# Editing a nanobody against a DUF190 domain-containing protein

Target, a DUF190 domain-containing protein from Oscillospiraceae (possibly a single domain of it): MDRQLIQYTIFVGLADRKTGFQKYSIEKYLSILKNVCGSYHVPFSFHSISGGYFHKDGRYIEENTLSLMLVDIPEKTVIEIAKDLCAFFNQESVMVTSSPTNIIFVNEHIE

Starting nanobody (VHH): QVQLQESGGGLVQPGGSLRLSCAASGSILEINGMGWYRQTPGNQRELVATISSYDKARYADSLKGRFTISRENAENTVYLQMNSLKPEDTAIYYCKYMILDADDQFHNYWGQGTQVTVSS

Co-folded model of the target and the binder:
Amino acid sequence: MDRQLIQYTIFVGLADRKTGFQKYSIEKYLSILKNVCGSYHVPFSFHSISGGYFHKDGRYIEENTLSLMLVDIPEKTVIEIAKDLCAFFNQESVMVTSSPTNIIFVNEHIE
Amino acid sequence: QVQLQESGGGLVQPGGSLRLSCAASGSILEINGMGWYRQTPGNQRELVATISSYDKARYADSLKGRFTISRENAENTVYLQMNSLKPEDTAIYYCKYMILDADDQFHNYWGQGTQVTVSS
């Protein structure tokens, strides 16, 4: 019987809140992301995306974003990770989405 | 190449205060964040407080109001002021730094831990 699991996705922008520019390469931000996830002992997946949004002053901003995918991780832990990413990436906020999902692990050595 | 030196632990009576410090030295290119964690026997390390290089501090919910994290920019030192200590605060306290290394990536560095014991 399959259990329905929750996939959480955390979107963290790379443009610094203070300067509006990306301070580090994507690889450096990935190293920060890995260290944060390591502190919580959670498995994760990620990819980078580009997007745009309007700043509070009305200006259009283009920004690279890292998308961190967490499956079957307690919501409390997901929120703690999101808070850390918000702080260490110097962001005003980060977006967290959730979706129901089913997961299967396939092993090539089935007996 | 990076060395962390923790100090300030020890034995204290309930209601007392301690100030932990952790200084980082060696080949330090850049620090992104610092923090304090604690561990009791049989349990995983838990967050106490973190502070980013942007001075954004974060605390475990259960410790809010009693502990204060701070840093001294010029000395690569992070502090934990612990007030109104309770027996349940007894643990080994570890500092952590996230430091840019020569491989152009950030890595976590952990102190060896300092014992804090709160007893009557």

Residues are numbered sequentially along each chain, without an antibody numbering scheme. Every structure and binding outcome described here comes from computation, not experiment.

The site spans two helical stretches of the target and nearby loops. One stretch presents Glu27, Lys28, Ser31, Ile32, Asn35, Ser39 and Tyr40, and the other presents Glu80, Lys83, Asp84, Ala87 and Phe88. Loops contribute Lys23, Tyr24, Asn90 and Gln91, among others. In the starting model, the nanobody's CDR3 lies along the first stretch, CDR2 meets the second, and CDR1 reaches the target's Lys23, Tyr24 and Ile32. Each step edits the best design so far, called the parent, and is compared with it.

## Step 1: Y54A

Engineered into the parent, Y54A is predicted to preserve binding. Tyr54 in CDR2 rests against the target's Asn90, which alanine hardly reaches, while the binder's Thr50 picks up a contact with the target's Phe88. The ring appears dispensable, although the new contact may offset its loss. With no gain, the edit is not kept.

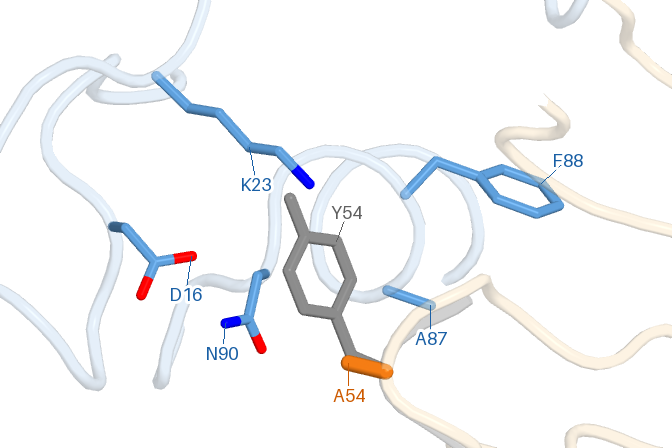
Y54A near the target's Phe88 and Asn90, with the old side chain in gray, the new one in orange and target residues in blue. These views use one predicted model apiece and draw its polar contacts as dashes; the description keeps to bonds found in a majority of the models.

## Step 2: N32H + D104Y

In this binder, N32H + D104Y sharply reduces predicted binding. In the parent, Asn32 of CDR1 contacts the target's Ile32, and Asp104 of CDR3 forms a salt bridge with the target's Lys28. The edits enlarge both side chains and remove a negative charge, but the variant has no reliable pose to show which change matters. The parent stands.

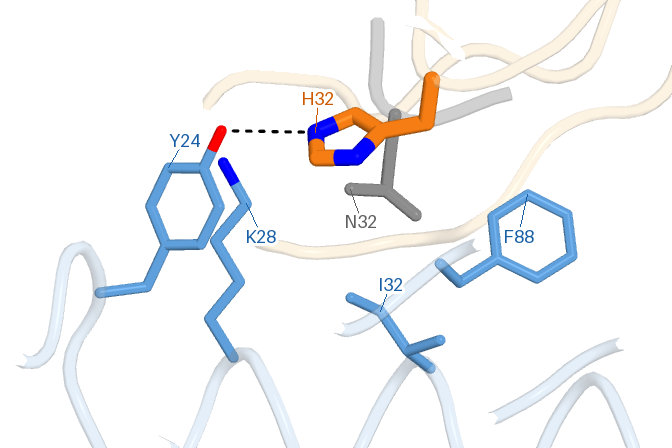
N32H beside the target's Tyr24, Ile32 and Phe88.

## Step 3: S52G + F106L

The effect of S52G + F106L is a large fall in computed affinity. Ser52 in CDR2 sits against the target's Ala87 and Phe88. Phe106 in CDR3 packs on the target's Tyr24 and Ile32, while its backbone hydrogen-bonds to Ser31 and Asn35. Both edits remove side-chain material from the interface, a plausible cause, but the variant cannot be placed with confidence and is discarded.

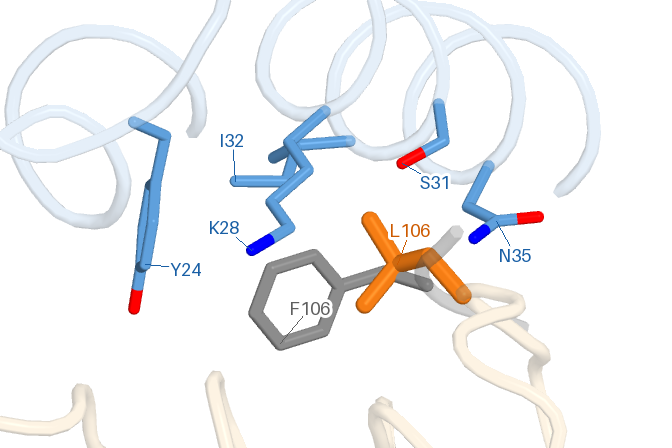
F106L overlaid on the parent's pose, with the target's Tyr24, Ser31, Ile32 and Asn35.

## Step 4: I51L + F106M

With I51L + F106M, interaction with the target is expected to be disfavoured. Binder position 51 only grazes the target's Phe88 with either side chain. Met106 contacts the target's Ser31 and Ile32 but lacks the ring's packing on Tyr24 and the backbone bond to Asn35. The binder's Asn32 and Met98 also leave the target's Ile32, and its Glu30 switches salt bridges from Lys23 to Lys28. Packing around Ile32 seems to loosen, though the edits cannot be separated, and neither is kept.

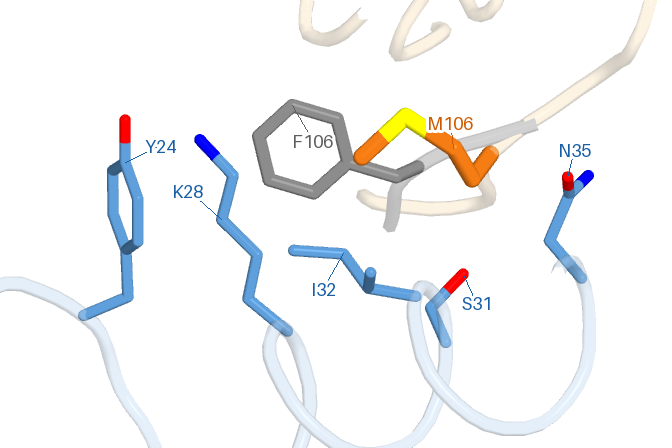
F106M among the target's Tyr24, Ser31, Ile32 and Asn35.

## Step 5: F106Y

Introduced alone, F106Y loosens binding in the model. Tyrosine retains both backbone bonds and the contact with the target's Ile32, but packs on Lys28 instead of Tyr24. Since the only chemical change is a hydroxyl, a reasonable inference is that this hydrophobic spot accommodates a polar ring tip poorly. Phe106 stays.

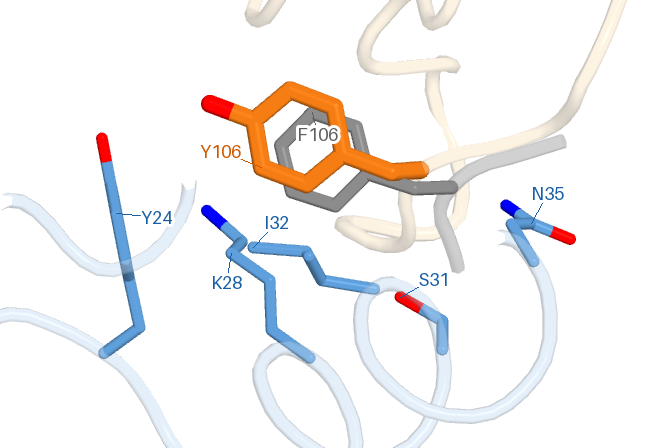
F106Y with the target's Tyr24, Lys28 and Ile32.

## Step 6: Y54P + L100P

Together, Y54P + L100P greatly reduces predicted binding, leaving no dependable pose. In the parent, Tyr54 contacts the target's Asn90 and Leu100 lies against its Lys28. Proline restricts the backbone and removes an amide hydrogen, so either CDR2 or CDR3 may be distorted. Step 1 suggests that losing the tyrosine ring is not itself the explanation. The pair is dropped.

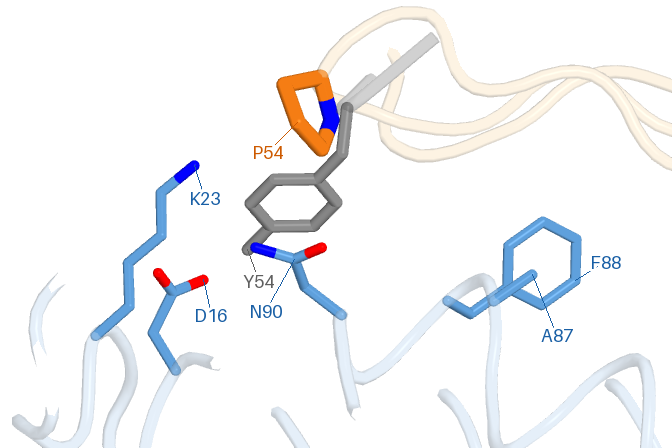
Y54P near the target's Ala87, Phe88 and Asn90.

## Step 7: M98L

What M98L does to this parent is leave computed affinity about unchanged. Leucine at this CDR3 position contacts the target's Ile32 and Asn35, as methionine does. The binder's Phe106 gains packing on the target's Lys28 as Asp104 loses it, and Asn108 adds a backbone bond to the target's Asn35. These shifts yield no clear benefit, so the starting design remains the parent.

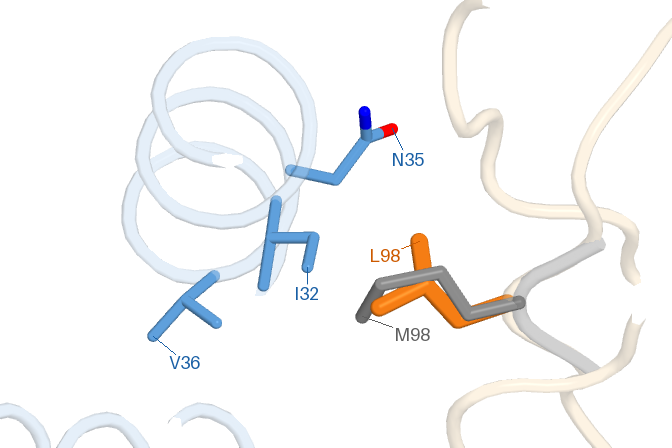
M98L beside the target's Ile32, Asn35 and Val36.

## Step 8: I51L + F106L

Under I51L + F106L, the modelled interaction is strongly disfavoured, and no trustworthy pose emerges. The parent's Ile51 scarcely contacts the target, whereas Phe106 spans the target's Tyr24 and Ile32. This variant differs from that of step 4 only at position 106, so in this background leucine replaces the ring even less well than methionine, perhaps because it reaches less far. The parent is unchanged.

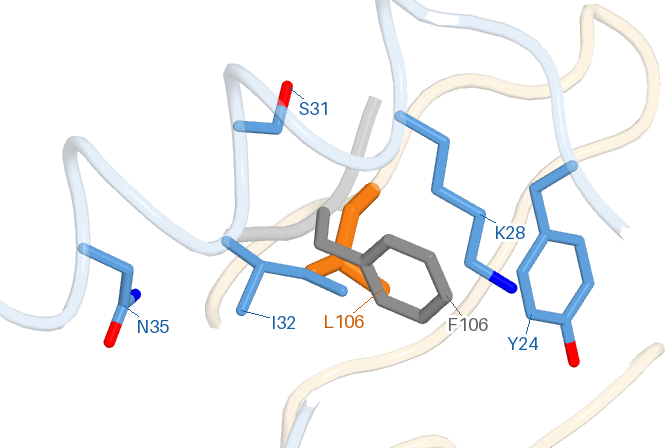
F106L with the target's Tyr24, Lys28, Ser31 and Ile32.

## Step 9: S52R + D104N

Built into the parent, S52R + D104N is predicted to loosen binding severely. Arginine puts a long, charged side chain where a small serine meets the target's Ala87 and Phe88, and asparagine removes the charge that pairs with the target's Lys28. Crowding in CDR2 is plausible, but without a credible pose the cause stays open. Neither edit is retained.

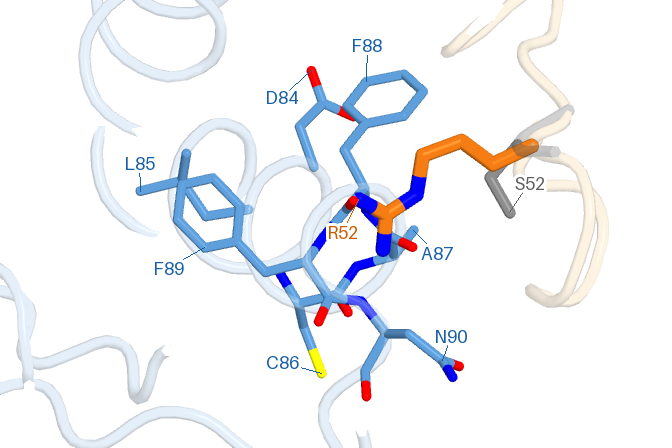
S52R overlaid on the parent's pose, near the target's Asp84, Ala87 and Phe88.

## Step 10: S52V + F106W

In this binder, S52V + F106W reduces predicted binding. Val52 keeps serine's contacts, and Trp106 keeps those of phenylalanine while adding packing on the target's Lys28 and Ser31. Tyr54 also reaches the target's Lys18. However, the binder's Glu30, Asn32 and Lys56 lose their packing on Tyr24, Ile32 and Ala87, respectively. The added bulk may displace neighbouring contacts, and the pair is set aside.

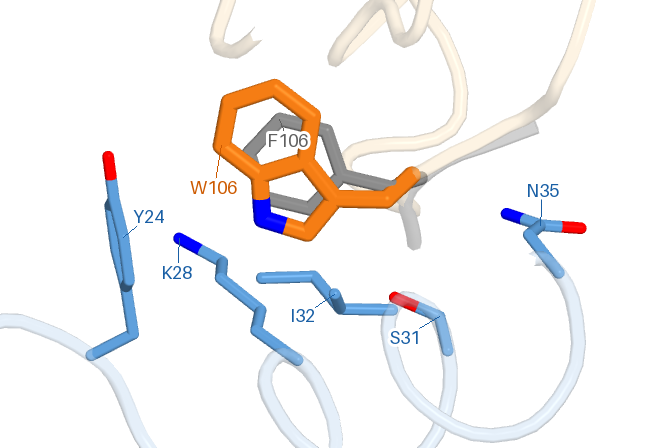
F106W among the target's Tyr24, Lys28, Ser31 and Ile32.

## Step 11: N32L + Q105L

The effect of N32L + Q105L is to raise computed affinity. Where Asn32 meets only the target's Ile32, Leu32 reaches both Ile32 and Phe88, linking the two helical stretches with a nonpolar side chain that suits both. Leu105 in CDR3 keeps glutamine's contact with the target's Ser31 and adds Glu27. Packing on the target's Lys28 passes from Asp104 to Phe106. Better hydrophobic burial is the likely explanation, although this step cannot divide the credit. The variant becomes the parent.

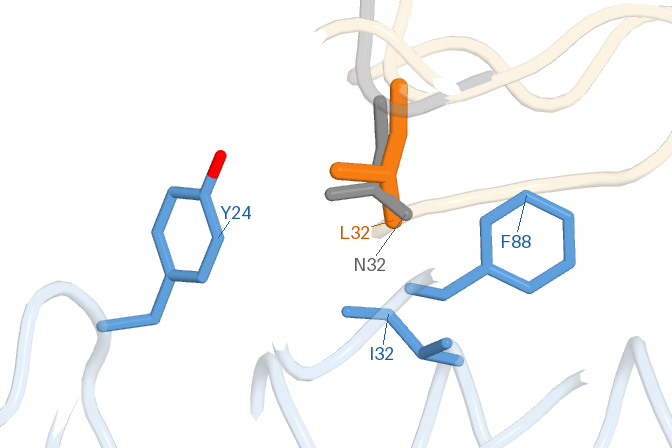
N32L with the target's Tyr24, Ile32 and Phe88.

## Step 12: T50Y + F106I

With T50Y + F106I, the predicted interaction is disfavoured. Thr50 in CDR2 only brushes the target's Asp84, whereas Tyr50 packs on Phe88, which the binder's Leu32 no longer reaches. Ile106 contacts the target's Ser31, Ile32 and Asn35 but gives up Tyr24, Lys28 and both backbone bonds. The binder's Lys96 and Leu105 also lose their respective contacts with Ser39 and Glu27. New CDR2 contacts with the target's Ala87 and Phe88 apparently fail to compensate, and the parent stands.

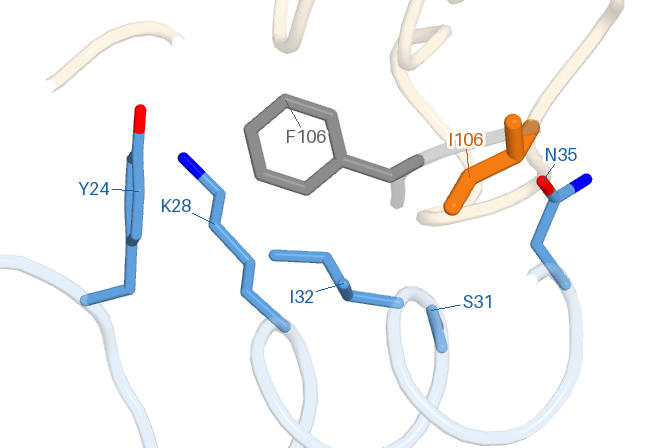
F106I beside the target's Ser31, Ile32 and Asn35.

## Step 13: M98L

Engineered into the current parent, M98L is predicted to tighten binding. Met98 now contacts the target's Ile32, Asn35 and Phe88, and leucine retains the last two. The binder's Phe106 gains packing on the target's Ser31, and Asn108 gains a backbone bond to Asn35. The same edit is neutral in step 7, so its value depends on context. With Leu32 also on the target's Phe88, the more compact side chain may let CDR3 settle closer. The edit is carried forward.

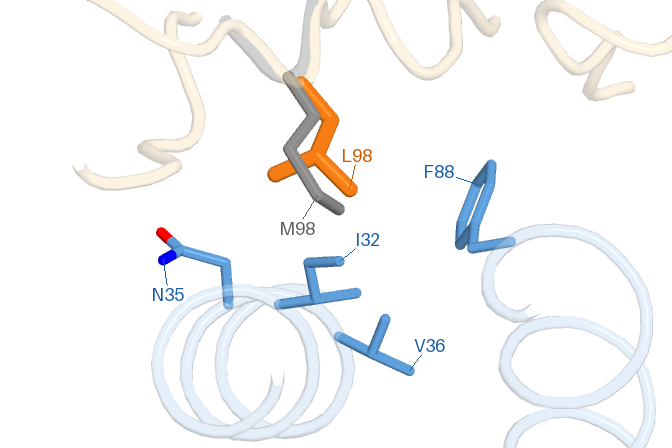
M98L with the target's Ile32, Asn35, Val36 and Phe88.

## Step 14: D103S + L105Q

In this binder, D103S + L105Q does not appreciably alter predicted binding. Position 103 makes no stable target contact as either residue, and the restored Gln105 only skims the target's Glu27 and Ser31, on which leucine packs. Unless D103S masks a loss, this suggests that Leu32 supplies most of the gain in step 11. The parent keeps Asp103 and Leu105.

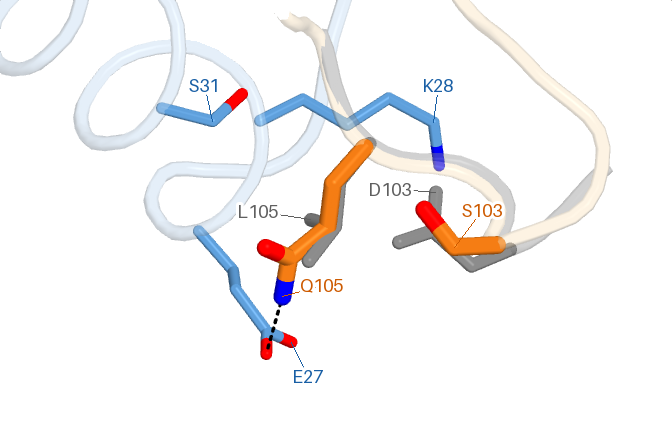
L105Q + D103S near the target's Glu27, Lys28 and Ser31.

## Step 15: H107N

As for H107N, it keeps computed affinity essentially unchanged. Both histidine and asparagine at this CDR3 position make only glancing contact with the target's Asn35, so there seems to be little at stake. His107 is retained.

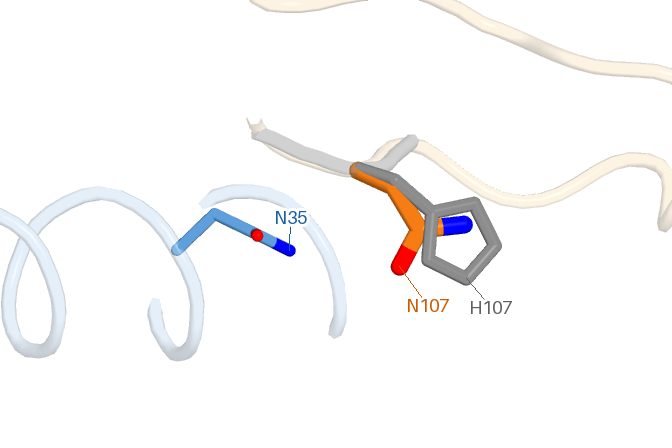
H107N beside the target's Asn35.

## Step 16: S52T

Under S52T, interaction with the target is expected to be unaffected. In this parent Ser52 packs on the target's Phe88, and threonine reaches Ala87 as well. The position evidently has room for a methyl group, but the added contact brings no clear reward. Ser52 stays.

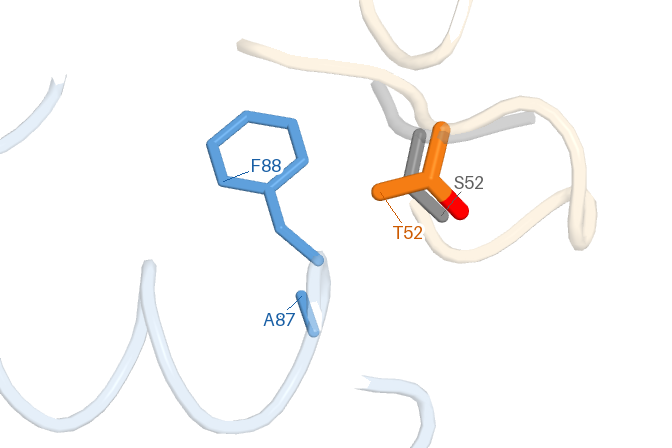
S52T against the target's Ala87 and Phe88.

## Step 17: D104G

Placed in the parent, D104G preserves predicted binding, although glycine gives up the salt bridge and hardly contacts the target's Lys28. The ion pair may be worth little because water competes for both charges. This also cautions against blaming steps 2 and 9 on the lost charge, though those have a different parent. The edit is not adopted.

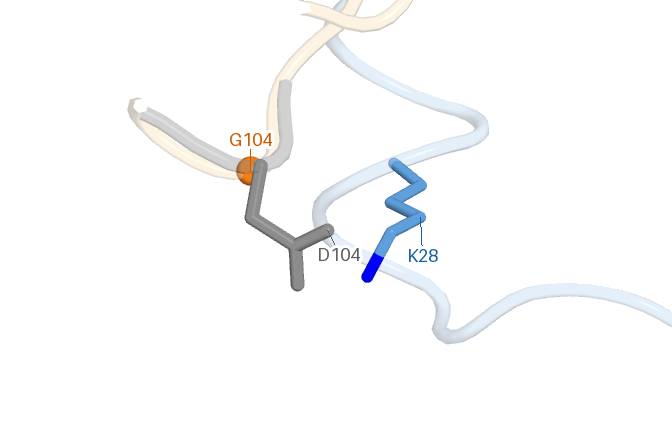
D104G near the target's Lys28.

## Step 18: L98Y

In this binder, L98Y markedly reduces predicted binding. Tyrosine keeps leucine's contact with the target's Phe88 but loses Asn35. The binder's Leu32 and Ser52 both come away from Phe88, and Lys56 leaves the target's Ala87. New contacts from Tyr54, Leu100 and Asp104 to the target's Asp16, Tyr24 and Lys28, respectively, do not make up the loss. The ring is probably too large for this space and shifts the surrounding loops. Leu98 stays.

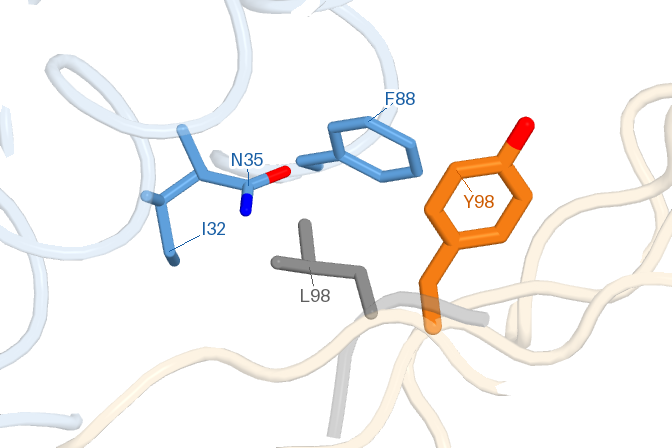
L98Y among the target's Ile32, Asn35 and Phe88.

## The resulting design

The best design is that of step 13, carrying N32L + M98L + Q105L. It has a confidently modelled interface and is predicted to bind far better than the starting nanobody.

Final sequence: QVQLQESGGGLVQPGGSLRLSCAASGSILEILGMGWYRQTPGNQRELVATISSYDKARYADSLKGRFTISRENAENTVYLQMNSLKPEDTAIYYCKYLILDADDLFHNYWGQGTQVTVSS

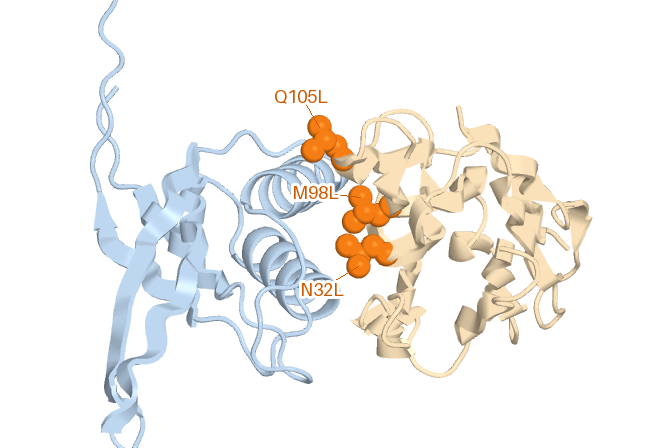
The whole final complex, with the target in pale blue, the binder in pale orange and the side chains that differ from the start as orange spheres.

## What this target wants from a binder

The predictions favour closely fitted nonpolar side chains over the target's Tyr24, Ile32 and Phe88. Leucine at binder position 32 spans Ile32 and Phe88, and leucine at 98 helps once Leu32 and Leu105 are present. Position 106 favours phenylalanine, with its ring on Tyr24 and Ile32 and its backbone bonded to Ser31 and Asn35. Every variant replacing it fares worse, although only tyrosine is tested alone. Position 52 accommodates a small serine or threonine.

Polar contacts surround this core. The binder's Glu30 pairs with the target's Lys23, Arg58 with Glu80 and Asp84, Lys56 with the Gln91 backbone, Lys96 with Ser39, and Asn108 with Asn35 and Ser39. These positions are never edited, so their individual worth is unknown. Positions 54, 103, 104, 105 and 107 each tolerate at least one substitution at little predicted cost.

The predictions argue against tyrosine at 98 and against replacing Phe106. Less certainly, since they appear only in paired edits, they disfavour histidine at 32, arginine at 52 and prolines at 54 and 100. A new contact is unlikely to help if it displaces the packing already in place on the target's Ile32 and Phe88.